Side-chain swaps in a minibinder against octopus bis(5'-nucleosyl)-tetraphosphatase

The target was the asymmetrical bis(5'-nucleosyl)-tetraphosphatase from Octopus.

Target sequence: MTAQVAAAGLIVYRRLHSQIEYLLLKHSYGRKHWTPPKGHVDPGEKEFDTALRETYEEAGLDKTQMILDETFHIEIFYPVKDASKRVIYWLSQVKDPNVKVTLSSEHSDFKWCSLKEALDIVEFHNTRDIFNKATAHLEKKSA

Starting minibinder sequence: MSEQEIEKAMLKKKLKEMAKNAEKSGLTKEEQKKAAKELLDEMSEVLKNDDAAYQAADDEVKHFLKKLDDGAISFAEFLLILASFL

Here is the predicted structure of the unmutated complex.
């Protein structure tokens, strides 16, 4: 059995006028689809550190600008040719809802999306599901 | 053989031929980066009906595009990596 390929990212959200909005980035290549910041886990790198690094590289957001929830994560698994790919996401809130997002050349656009907008704009079903789970988690914490 | 399988095979062959000729092509770094993104667009089209294959490649392709941009791999190496997903 081959080794599992791993990627990691952050579900970045803000609270603006009492609404939860998620940061989505539009890929500048391929299908030009929308995802949270994420990327390949480098050799020897902890997955959480990958999520932080990729968020900084792709959205210009460092950990001092965010409130990180290390106690909650979501994993997506799907079979690939010789392995099962795992993508893991942690949850983070930007401290300033008006924070500047600075894209790399890998993304052409960004959007702060309500849950409904995220479910409409995200192409792949397994990626949509992370926003339902994140929203359920955030609503439970607010109760 | 389906039309999509023919298109995948043709793109795979194209990538391998481009890799053989990569150093002779004379492409600048910027031209290589532009060509890489155009080839990724071609790959997305040949995989348009295969979401599992596209998602399996997605983060790996981004990873190697970064490595190409950083000079950590050559254009020839990048092209062979793309071919391996087809």
């Amino acid at each position: 059995m081959t080794a599992q390929v791993a990627a990691a990212g952050l579900i970045v959200y803000r609270r603006l006028h009492s609404q939860i909005e998620y940061l989505l980035l539009k890929h500048s290549y391929g299908r030009k689809h929308w995802t949270p910041p994420k990327g390949h886990v480098d050799p020897g790198e902890k997955e959480f550190d990958t999520a932080l690094r990729e968020t900084y590289e792709e959205a210009g957001l460092d950990k001092t600008q965010m409130i990180l929830d290390e106690t909650f994560h979501i994993e997506i698994f799907y079979p690939v040719k010789d392995a099962s790919k795992r993508v893991i996401y942690w949850l983070s809130q930007v401290k300033d809802p008006n924070v500047k997002v600075t894209l790399s050349s890998e993304h052409s656009d960004f959007k702060w999306c309500s849950l409904k907008e995220a479910l409409d704009i995200v192409e792949f079903h397994n990626t949509r599901d992370i926003f339902n789970k994140a929203t359920a988690h955030l609503e439970k914490k607010s109760a | 053989m389906s039309e999509q399988e023919i298109e995948k095979a043709m793109l795979k062959k194209k990538l391998k031929e481009m890799a053989k000729n990569a150093e002779k092509s004379g492409l600048t770094k910027e031209e290589q980066k532009k060509a890489a993104k155009e080839l990724l667009d071609e790959m997305s089209e040949v995989l348009k009906n295969d979401d599992a294959a596209y998602q399996a490649a997605d983060d790996e392709v981004k990873h190697f595009l970064k490595k190409l941009d950083d000079g950590a791999i050559s254009f020839a190496e990048f092209l062979l990596i793309l071919a391996s997903f087809l």

Nothing here was measured; every structure and every effect on binding is a computed prediction.

Design 1. With D50L and A52L, the binder was predicted to bind worse than the starting design, which remained the incumbent. Loop residue Asp50 had only grazed target Arg31, and leucine there found no lasting partner. In helix 3, Leu52 rested against target Tyr78, which alanine had hardly reached. The added packing brought no net benefit, though neither swap could be blamed individually.

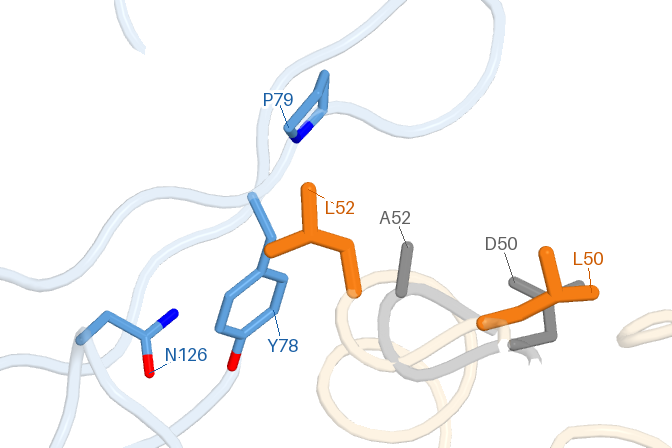
A52L and D50L near target Tyr78, Pro79 and Asn126, with old side chains gray, new ones orange and target residues blue. Throughout, dashed lines are the polar contacts of just the one model drawn; the text goes by what most predictions agree on, which may be fewer bonds.

Design 2. The affinity prediction for S44D was a decline from the incumbent. Serine and aspartate both lay against target Gly30 from helix 2, but binder Leu40 lost its contact with target Tyr29. The new carboxylate formed no salt bridge, so it may have paid the cost of shedding water without compensation.

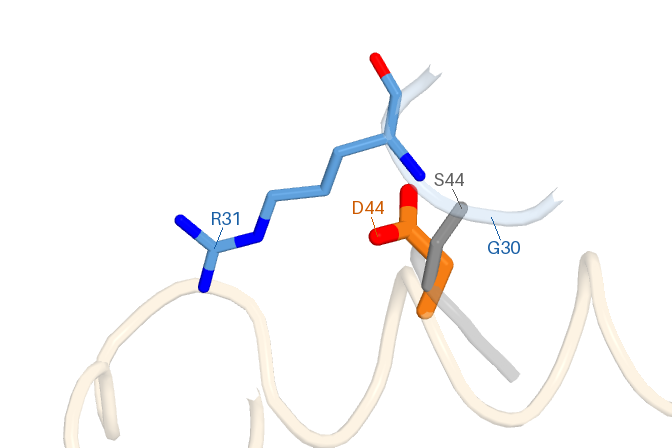
S44D beside target Gly30 and Arg31.

Design 3. Frankly, Y54D looked like a step backward in predicted binding. Tyr54, in helix 3, had hydrogen-bonded to the backbone of target Arg31 and packed against Arg31, His33 and Phe124. Aspartate kept those neighbors but traded the backbone bond for a salt bridge to Arg31 and a hydrogen bond to His33. Binder Asp51 meanwhile lost its own bridge to Arg31, suggesting that one ion pair had merely replaced another at the expense of the ring.

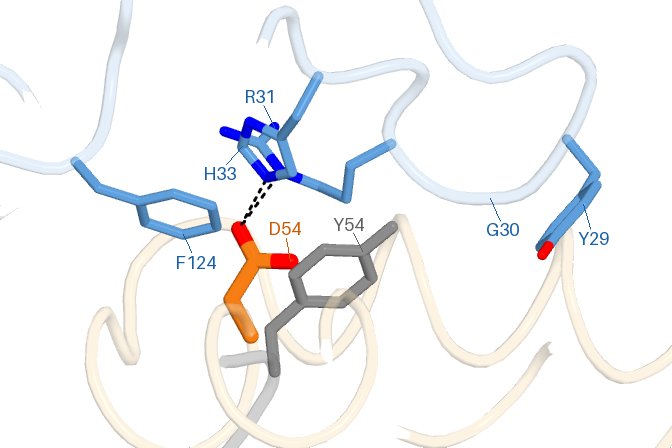
Y54D among target Arg31, His33 and Phe124.

Design 4. Making K62D was expected to weaken binding. From helix 3, lysine had formed a salt bridge with target Glu58, bonded to the backbone of target Lys38 and leaned on target Glu106. Aspartate gave up all of this for a hydrogen bond to target Tyr29 and put negative charge near target Glu58. Repulsion from this acidic patch was a likely cause.

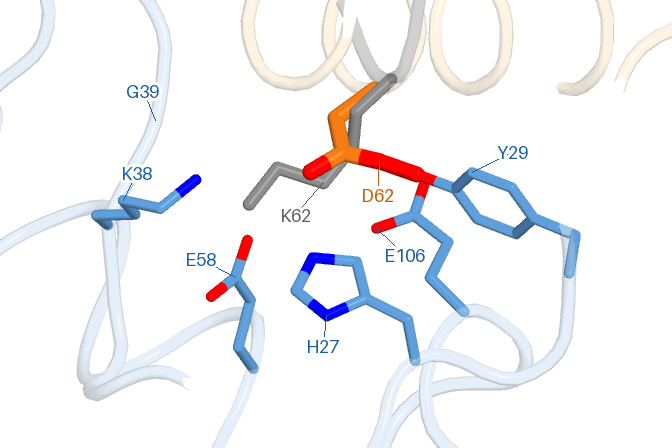
K62D with target Tyr29, Lys38, Glu58 and Glu106.

Design 5. For S44W with Y54I, modelled affinity fell below the incumbent's. Tryptophan touched only target Gly30, as serine had. Isoleucine still packed against target Arg31 and Phe124, but lost His33 and had no hydroxyl for the Arg31 backbone. Binder Asp41 also let go of target Gly30 and Lys32. Either bulk at 44 or the missing tyrosine could have been responsible.

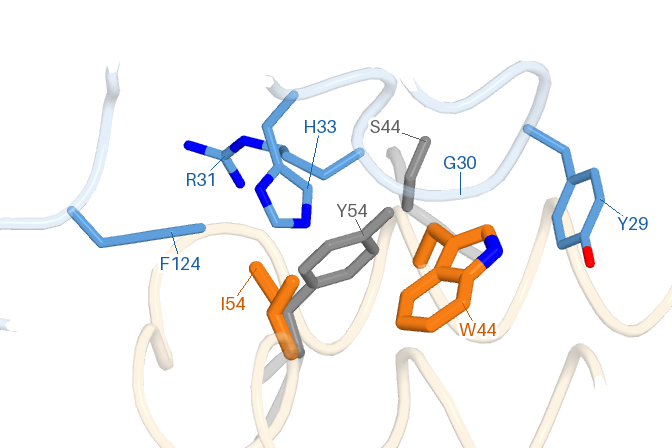
Y54I and S44W near target Gly30, Arg31, His33 and Phe124.

Design 6. D58E looked like an improvement in predicted affinity and became the incumbent. In helix 3, glutamate preserved aspartate's hydrogen bond to target His33 and salt bridge to target Lys38, while adding packing against His33. Binder Lys37, Ala52 and Ala56 also settled against target Tyr29, Pro79 and Tyr78, respectively. The extra methylene probably let the carboxylate reach its partners with the helix better seated.

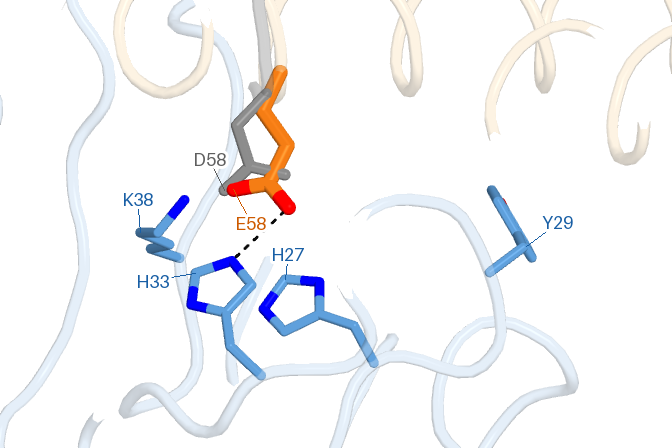
D58E with target His27, Tyr29, His33 and Lys38.

Design 7. With A52M, the binder was predicted to bind about equally well, and the swap was not kept. Alanine had touched target Pro79, whereas methionine lay against the neighboring Tyr78. Exchanging one nonpolar contact for another apparently gained little, and neither larger residue tried here had shown an advantage.

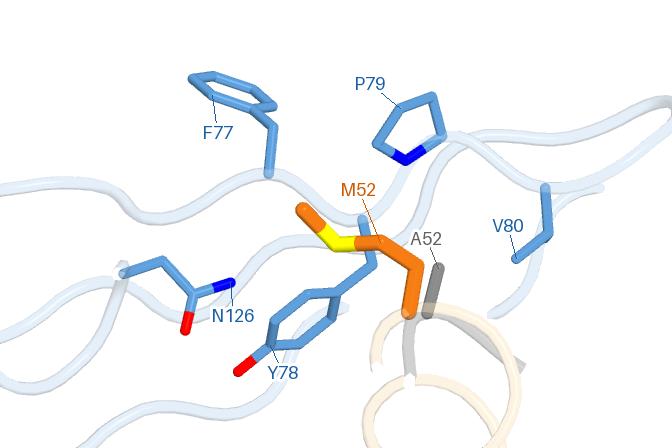
A52M beside target Tyr78, Pro79 and Val80.

Design 8. The computed affinity of Q55N marked a decline from the incumbent. Gln55, in helix 3, had packed against target Tyr78 and Phe124 and hydrogen-bonded to target Asn126. Asparagine retained only the Phe124 contact. Since both carry an amide, the loss most likely came from shorter reach.

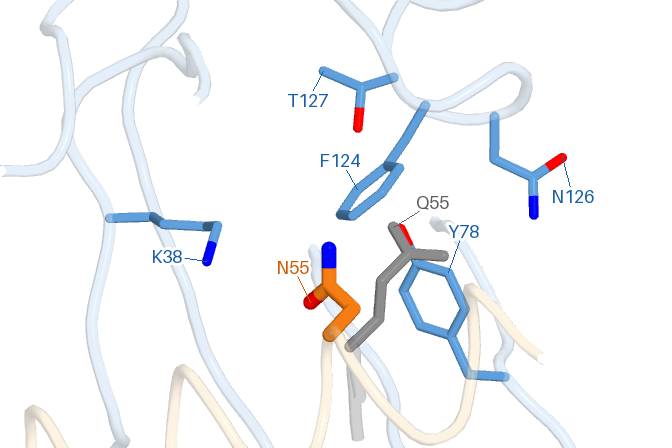
Q55N among target Tyr78, Phe124 and Asn126.

Design 9. S44L with K48N looked like a wash in predicted binding, so the incumbent stayed. Leu44 reached target Tyr29 as well as Gly30. In the loop, Asn48 hydrogen-bonded to target Arg31, which lysine had scarcely met. However, the salt bridges from binder Asp41 to target Lys32 and from binder Glu58 to target Lys38 disappeared, perhaps cancelling the gains.

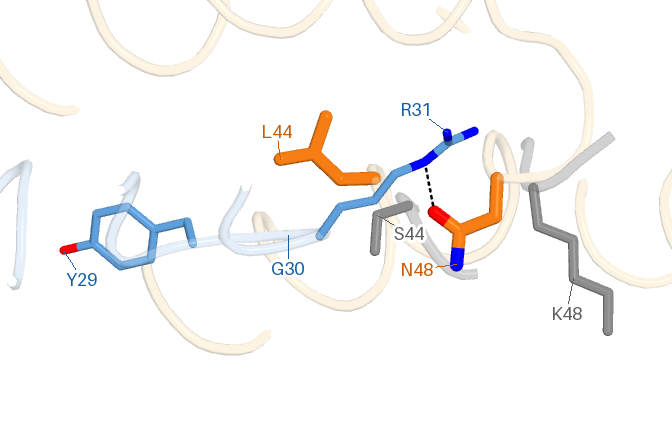
S44L and K48N along target Tyr29, Gly30 and Arg31.

Design 10. Combining K37E, Q55D, E58Y and K62E was predicted to make binding worse. Glu37 lost lysine's contact with target Tyr29. Asp55 gained a bridge to target Lys38 but dropped the Asn126 bond, while Tyr58 spread over target His27, Tyr29 and His33 without glutamate's bridge to Lys38. Glu62 kept lysine's bond to target His27 but sat near target Glu58 and Glu106, echoing the charge conflict of K62D. The binder also shifted on the target, further obscuring individual effects.

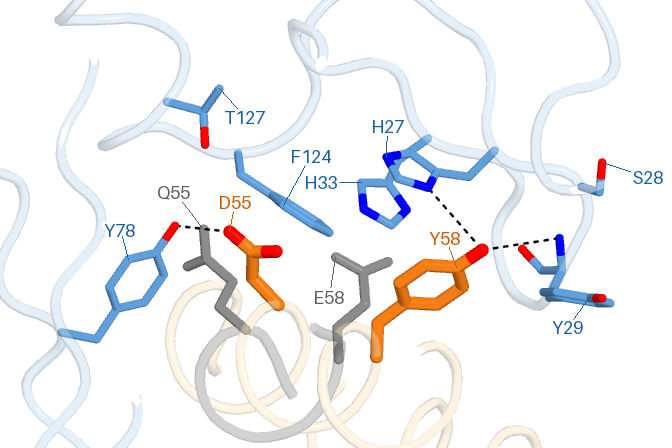
Q55D and E58Y with target His27, Tyr29, His33, Tyr78 and Phe124.

Design 11. For E58M, the affinity prediction was a steep decline from the incumbent. Methionine packed against target Tyr29, abandoning glutamate's hydrogen bond to target His33 and salt bridge to target Lys38. Because the two side chains are similar in size, this pointed to a need for the carboxylate as well as the length.

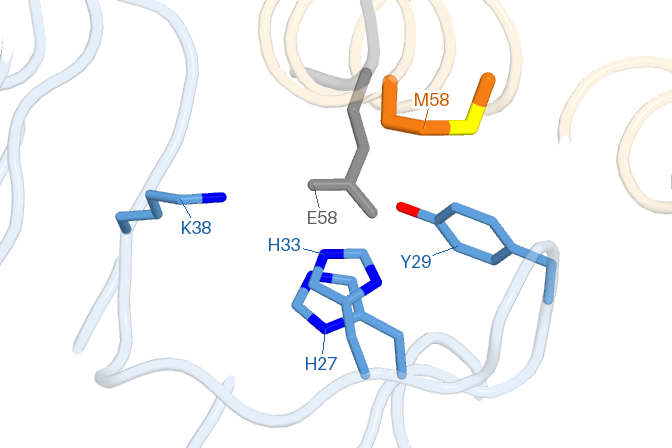
E58M near target Tyr29, His33 and Lys38.

Design 12. K62R came across as a step forward in modelled affinity and took over as the incumbent. By now, lysine had been bonding to target His27 and resting on target Tyr29. Arginine packed against both, bonded to the backbone of target Lys38 and formed salt bridges with target Glu58 and Glu106. Its broad guanidinium group could serve several partners at once, which seemingly outweighed the nearby positive charge of Lys38.

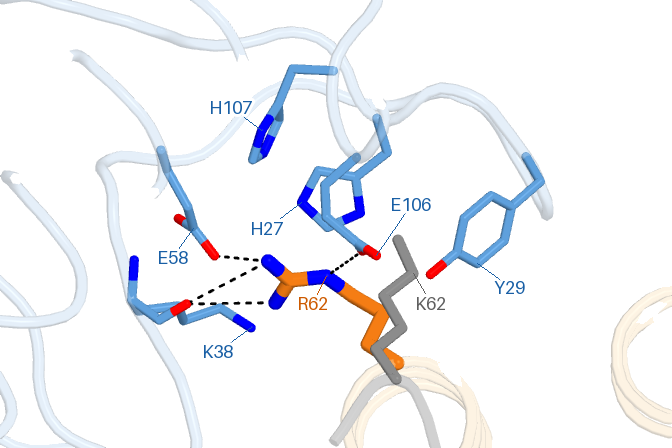
K62R among target His27, Tyr29, Lys38, Glu58 and Glu106.

Design 13. With Y54E, the binder was expected to bind far worse. Like aspartate earlier, glutamate bridged to target Arg31 and hydrogen-bonded to target His33, but lost tyrosine's bond to the Arg31 backbone. Binder Lys37 also came away from target Tyr29. Both acids thus fared poorly despite attractive polar contacts, suggesting that the site preferred tyrosine's ring and hydroxyl.

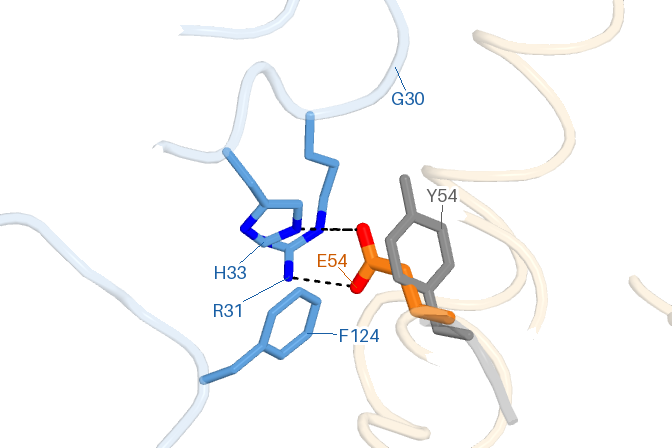
Y54E beside target Arg31, His33 and Phe124.

Design 14. The predicted affinity for L40I with L65M improved on the incumbent, and both swaps were carried forward. Ile40, in helix 2, kept leucine's contact with target Tyr29 but left Gly30. Met65, in helix 3, packed against Tyr29 as leucine had. Binder Asp41 regained its bond to the target Gly30 backbone and its bridge to target Lys32. A better fit around Tyr29 was plausible, but neither swap was tested alone.

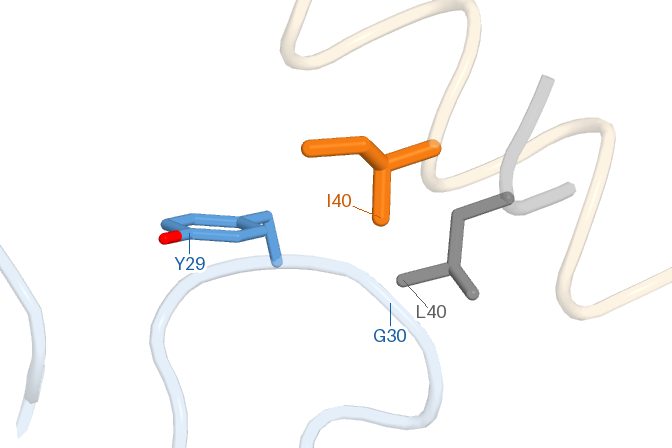
L40I next to target Tyr29 and Gly30.

Design 15. L11F seemed to make no real difference to predicted binding and was dropped. Neither leucine nor phenylalanine at this helix 1 position held any contact with the target, so the aromatic ring presumably had nothing to offer the interface.

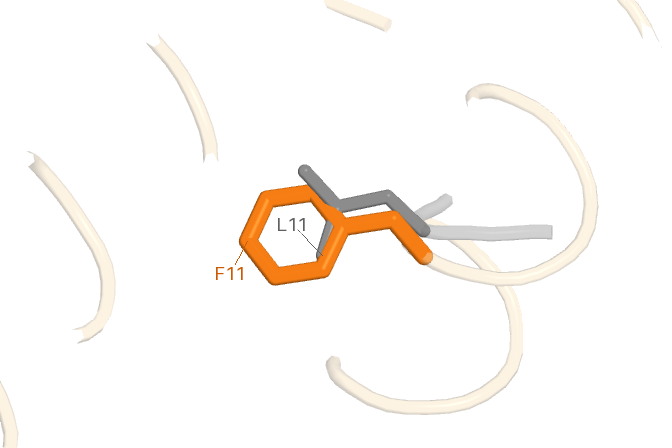
L11F, with no target residue near enough to be drawn.

Design 16. Together, E23D, K37R, S44A and D51N were predicted to strengthen binding, giving a new incumbent. Arg37, in helix 2, kept lysine's packing on target Tyr29 and added hydrogen bonds to the side chain and backbone of target Ser105. Ala44 lay against target Gly30 and Arg31 as serine had. Asn51 replaced aspartate's salt bridge to target Arg31 with a hydrogen bond and stayed against target Phe124. Position 23 remained clear of the target. Arg37 made the most visible addition, although its share of the gain was not isolated.

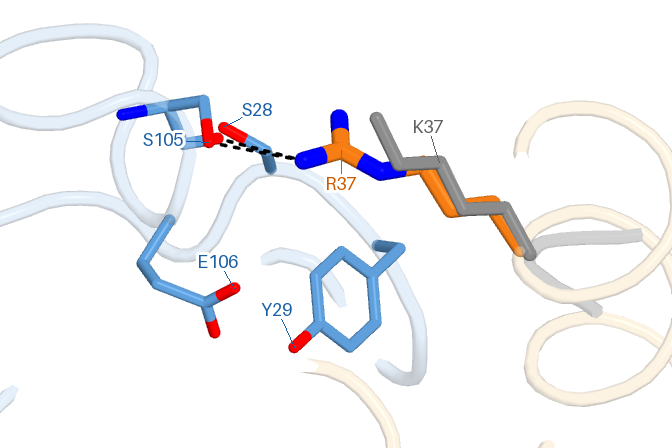
K37R with target Tyr29, Ser105 and Glu106.

Design 17. For R37Q, Y54H, E60Y and R62M together, computed affinity dropped far below the incumbent's. Gln37 lost the bonds to target Ser105. His54 packed against target Arg31 and Phe124 without tyrosine's backbone bond, and Tyr60 added target Val5 to glutamate's contact with target His40. Met62 still touched target His27 and Tyr29 but lost arginine's salt bridges and backbone bond. Packing apparently could not replace so many polar links.

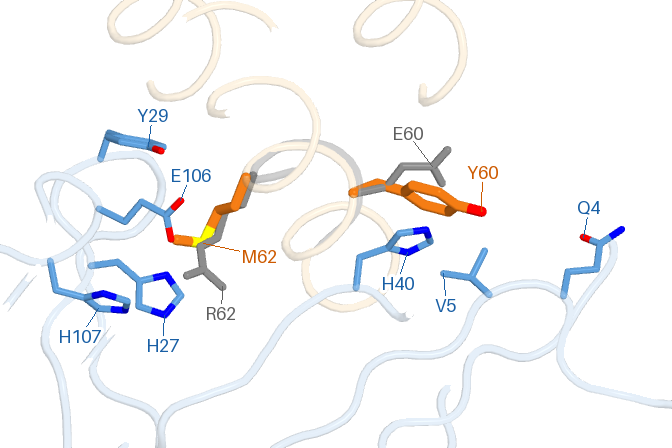
R62M and E60Y near target Val5, His27, Tyr29, His40 and Glu106.

Design 18. The combination of K48P, Y54R, K66T and D69N looked like a large setback in predicted binding. The binder could not be placed reliably, so its new contacts were unknown. Previously, Lys48 had only brushed target Arg31, Tyr54 had bonded to the Arg31 backbone, Lys66 had bridged to target Glu54 and Glu57, and Asp69 had sat near target Glu106. Lost salt bridges, an arginine facing Arg31 or a proline-stiffened loop were all possible causes.

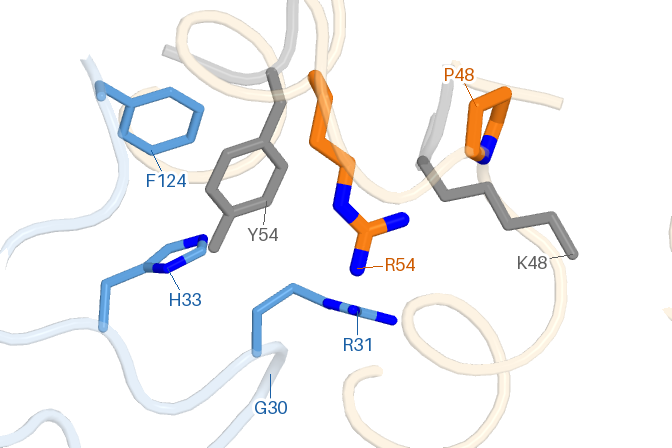
Y54R and K48P with target Gly30, Arg31, His33 and Phe124.

Design 19. With D59E and R62Q, binding was expected to weaken. In helix 3, Glu59 kept aspartate's contact with target Ala7 and bridge to target Lys38, adding some packing on Lys38. Gln62 bonded to target His27 and touched Tyr29, but lost arginine's bridges to target Glu58 and Glu106. The missing positive charge was the likelier cause, though the swaps were not separated.

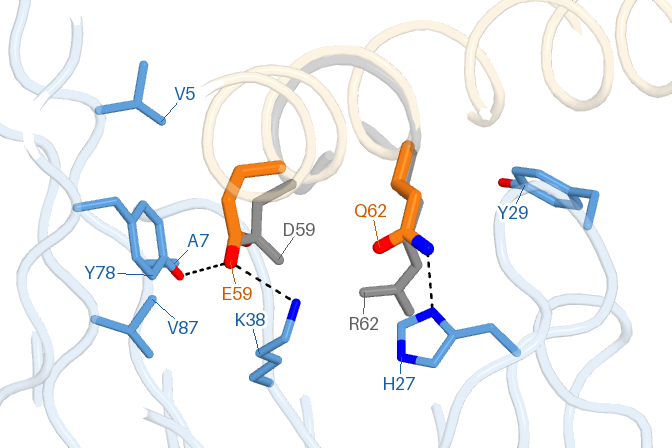
D59E and R62Q near target Ala7, His27, Tyr29 and Lys38.

Design 16 was the best overall, with a confidently modelled interface and far better predicted binding than the start. It carried E23D, K37R, L40I, S44A, D51N, D58E, K62R and L65M.

Final sequence: MSEQEIEKAMLKKKLKEMAKNADKSGLTKEEQKKAARELIDEMAEVLKNDNAAYQAAEDEVRHFMKKLDDGAISFAEFLLILASFL

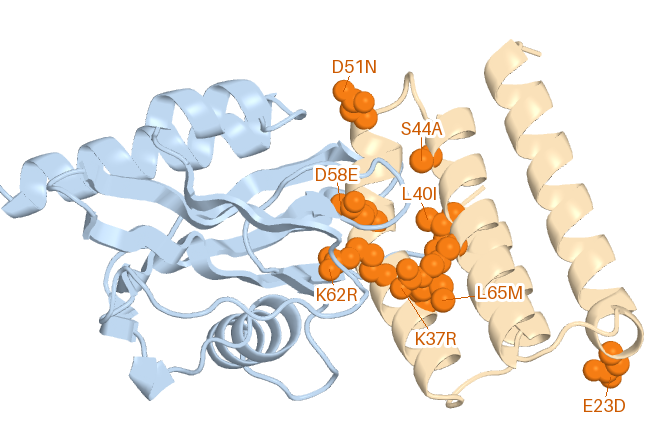
The final complex, with the target pale blue, the binder pale orange and side chains that differ from the start as orange spheres.

The predictions favored an interface carried by binder helices 2 and 3. The firmest preferences, from single swaps, lay in helix 3: tyrosine at 54 for target Arg31, glutamine at 55 to reach target Tyr78, Phe124 and Asn126, glutamate at 58 for target His33 and Lys38, and arginine at 62 for target Glu58 and Glu106.

Support was less direct for surrounding target Tyr29 with binder Arg37, Ile40 and Met65, and for binder Ala44 and Asn51 beside target Arg31. The best design also retained binder Asp41, Asp59 and Lys66, paired respectively with target Lys32, Lys38 and the Glu54 and Glu57 pair.

The predictions disfavored acids at binder positions 54 and 62, aspartate at 44, a shorter amide at 55 and a nonpolar residue at 58. Extra bulk at 11 or 52 offered no predicted benefit.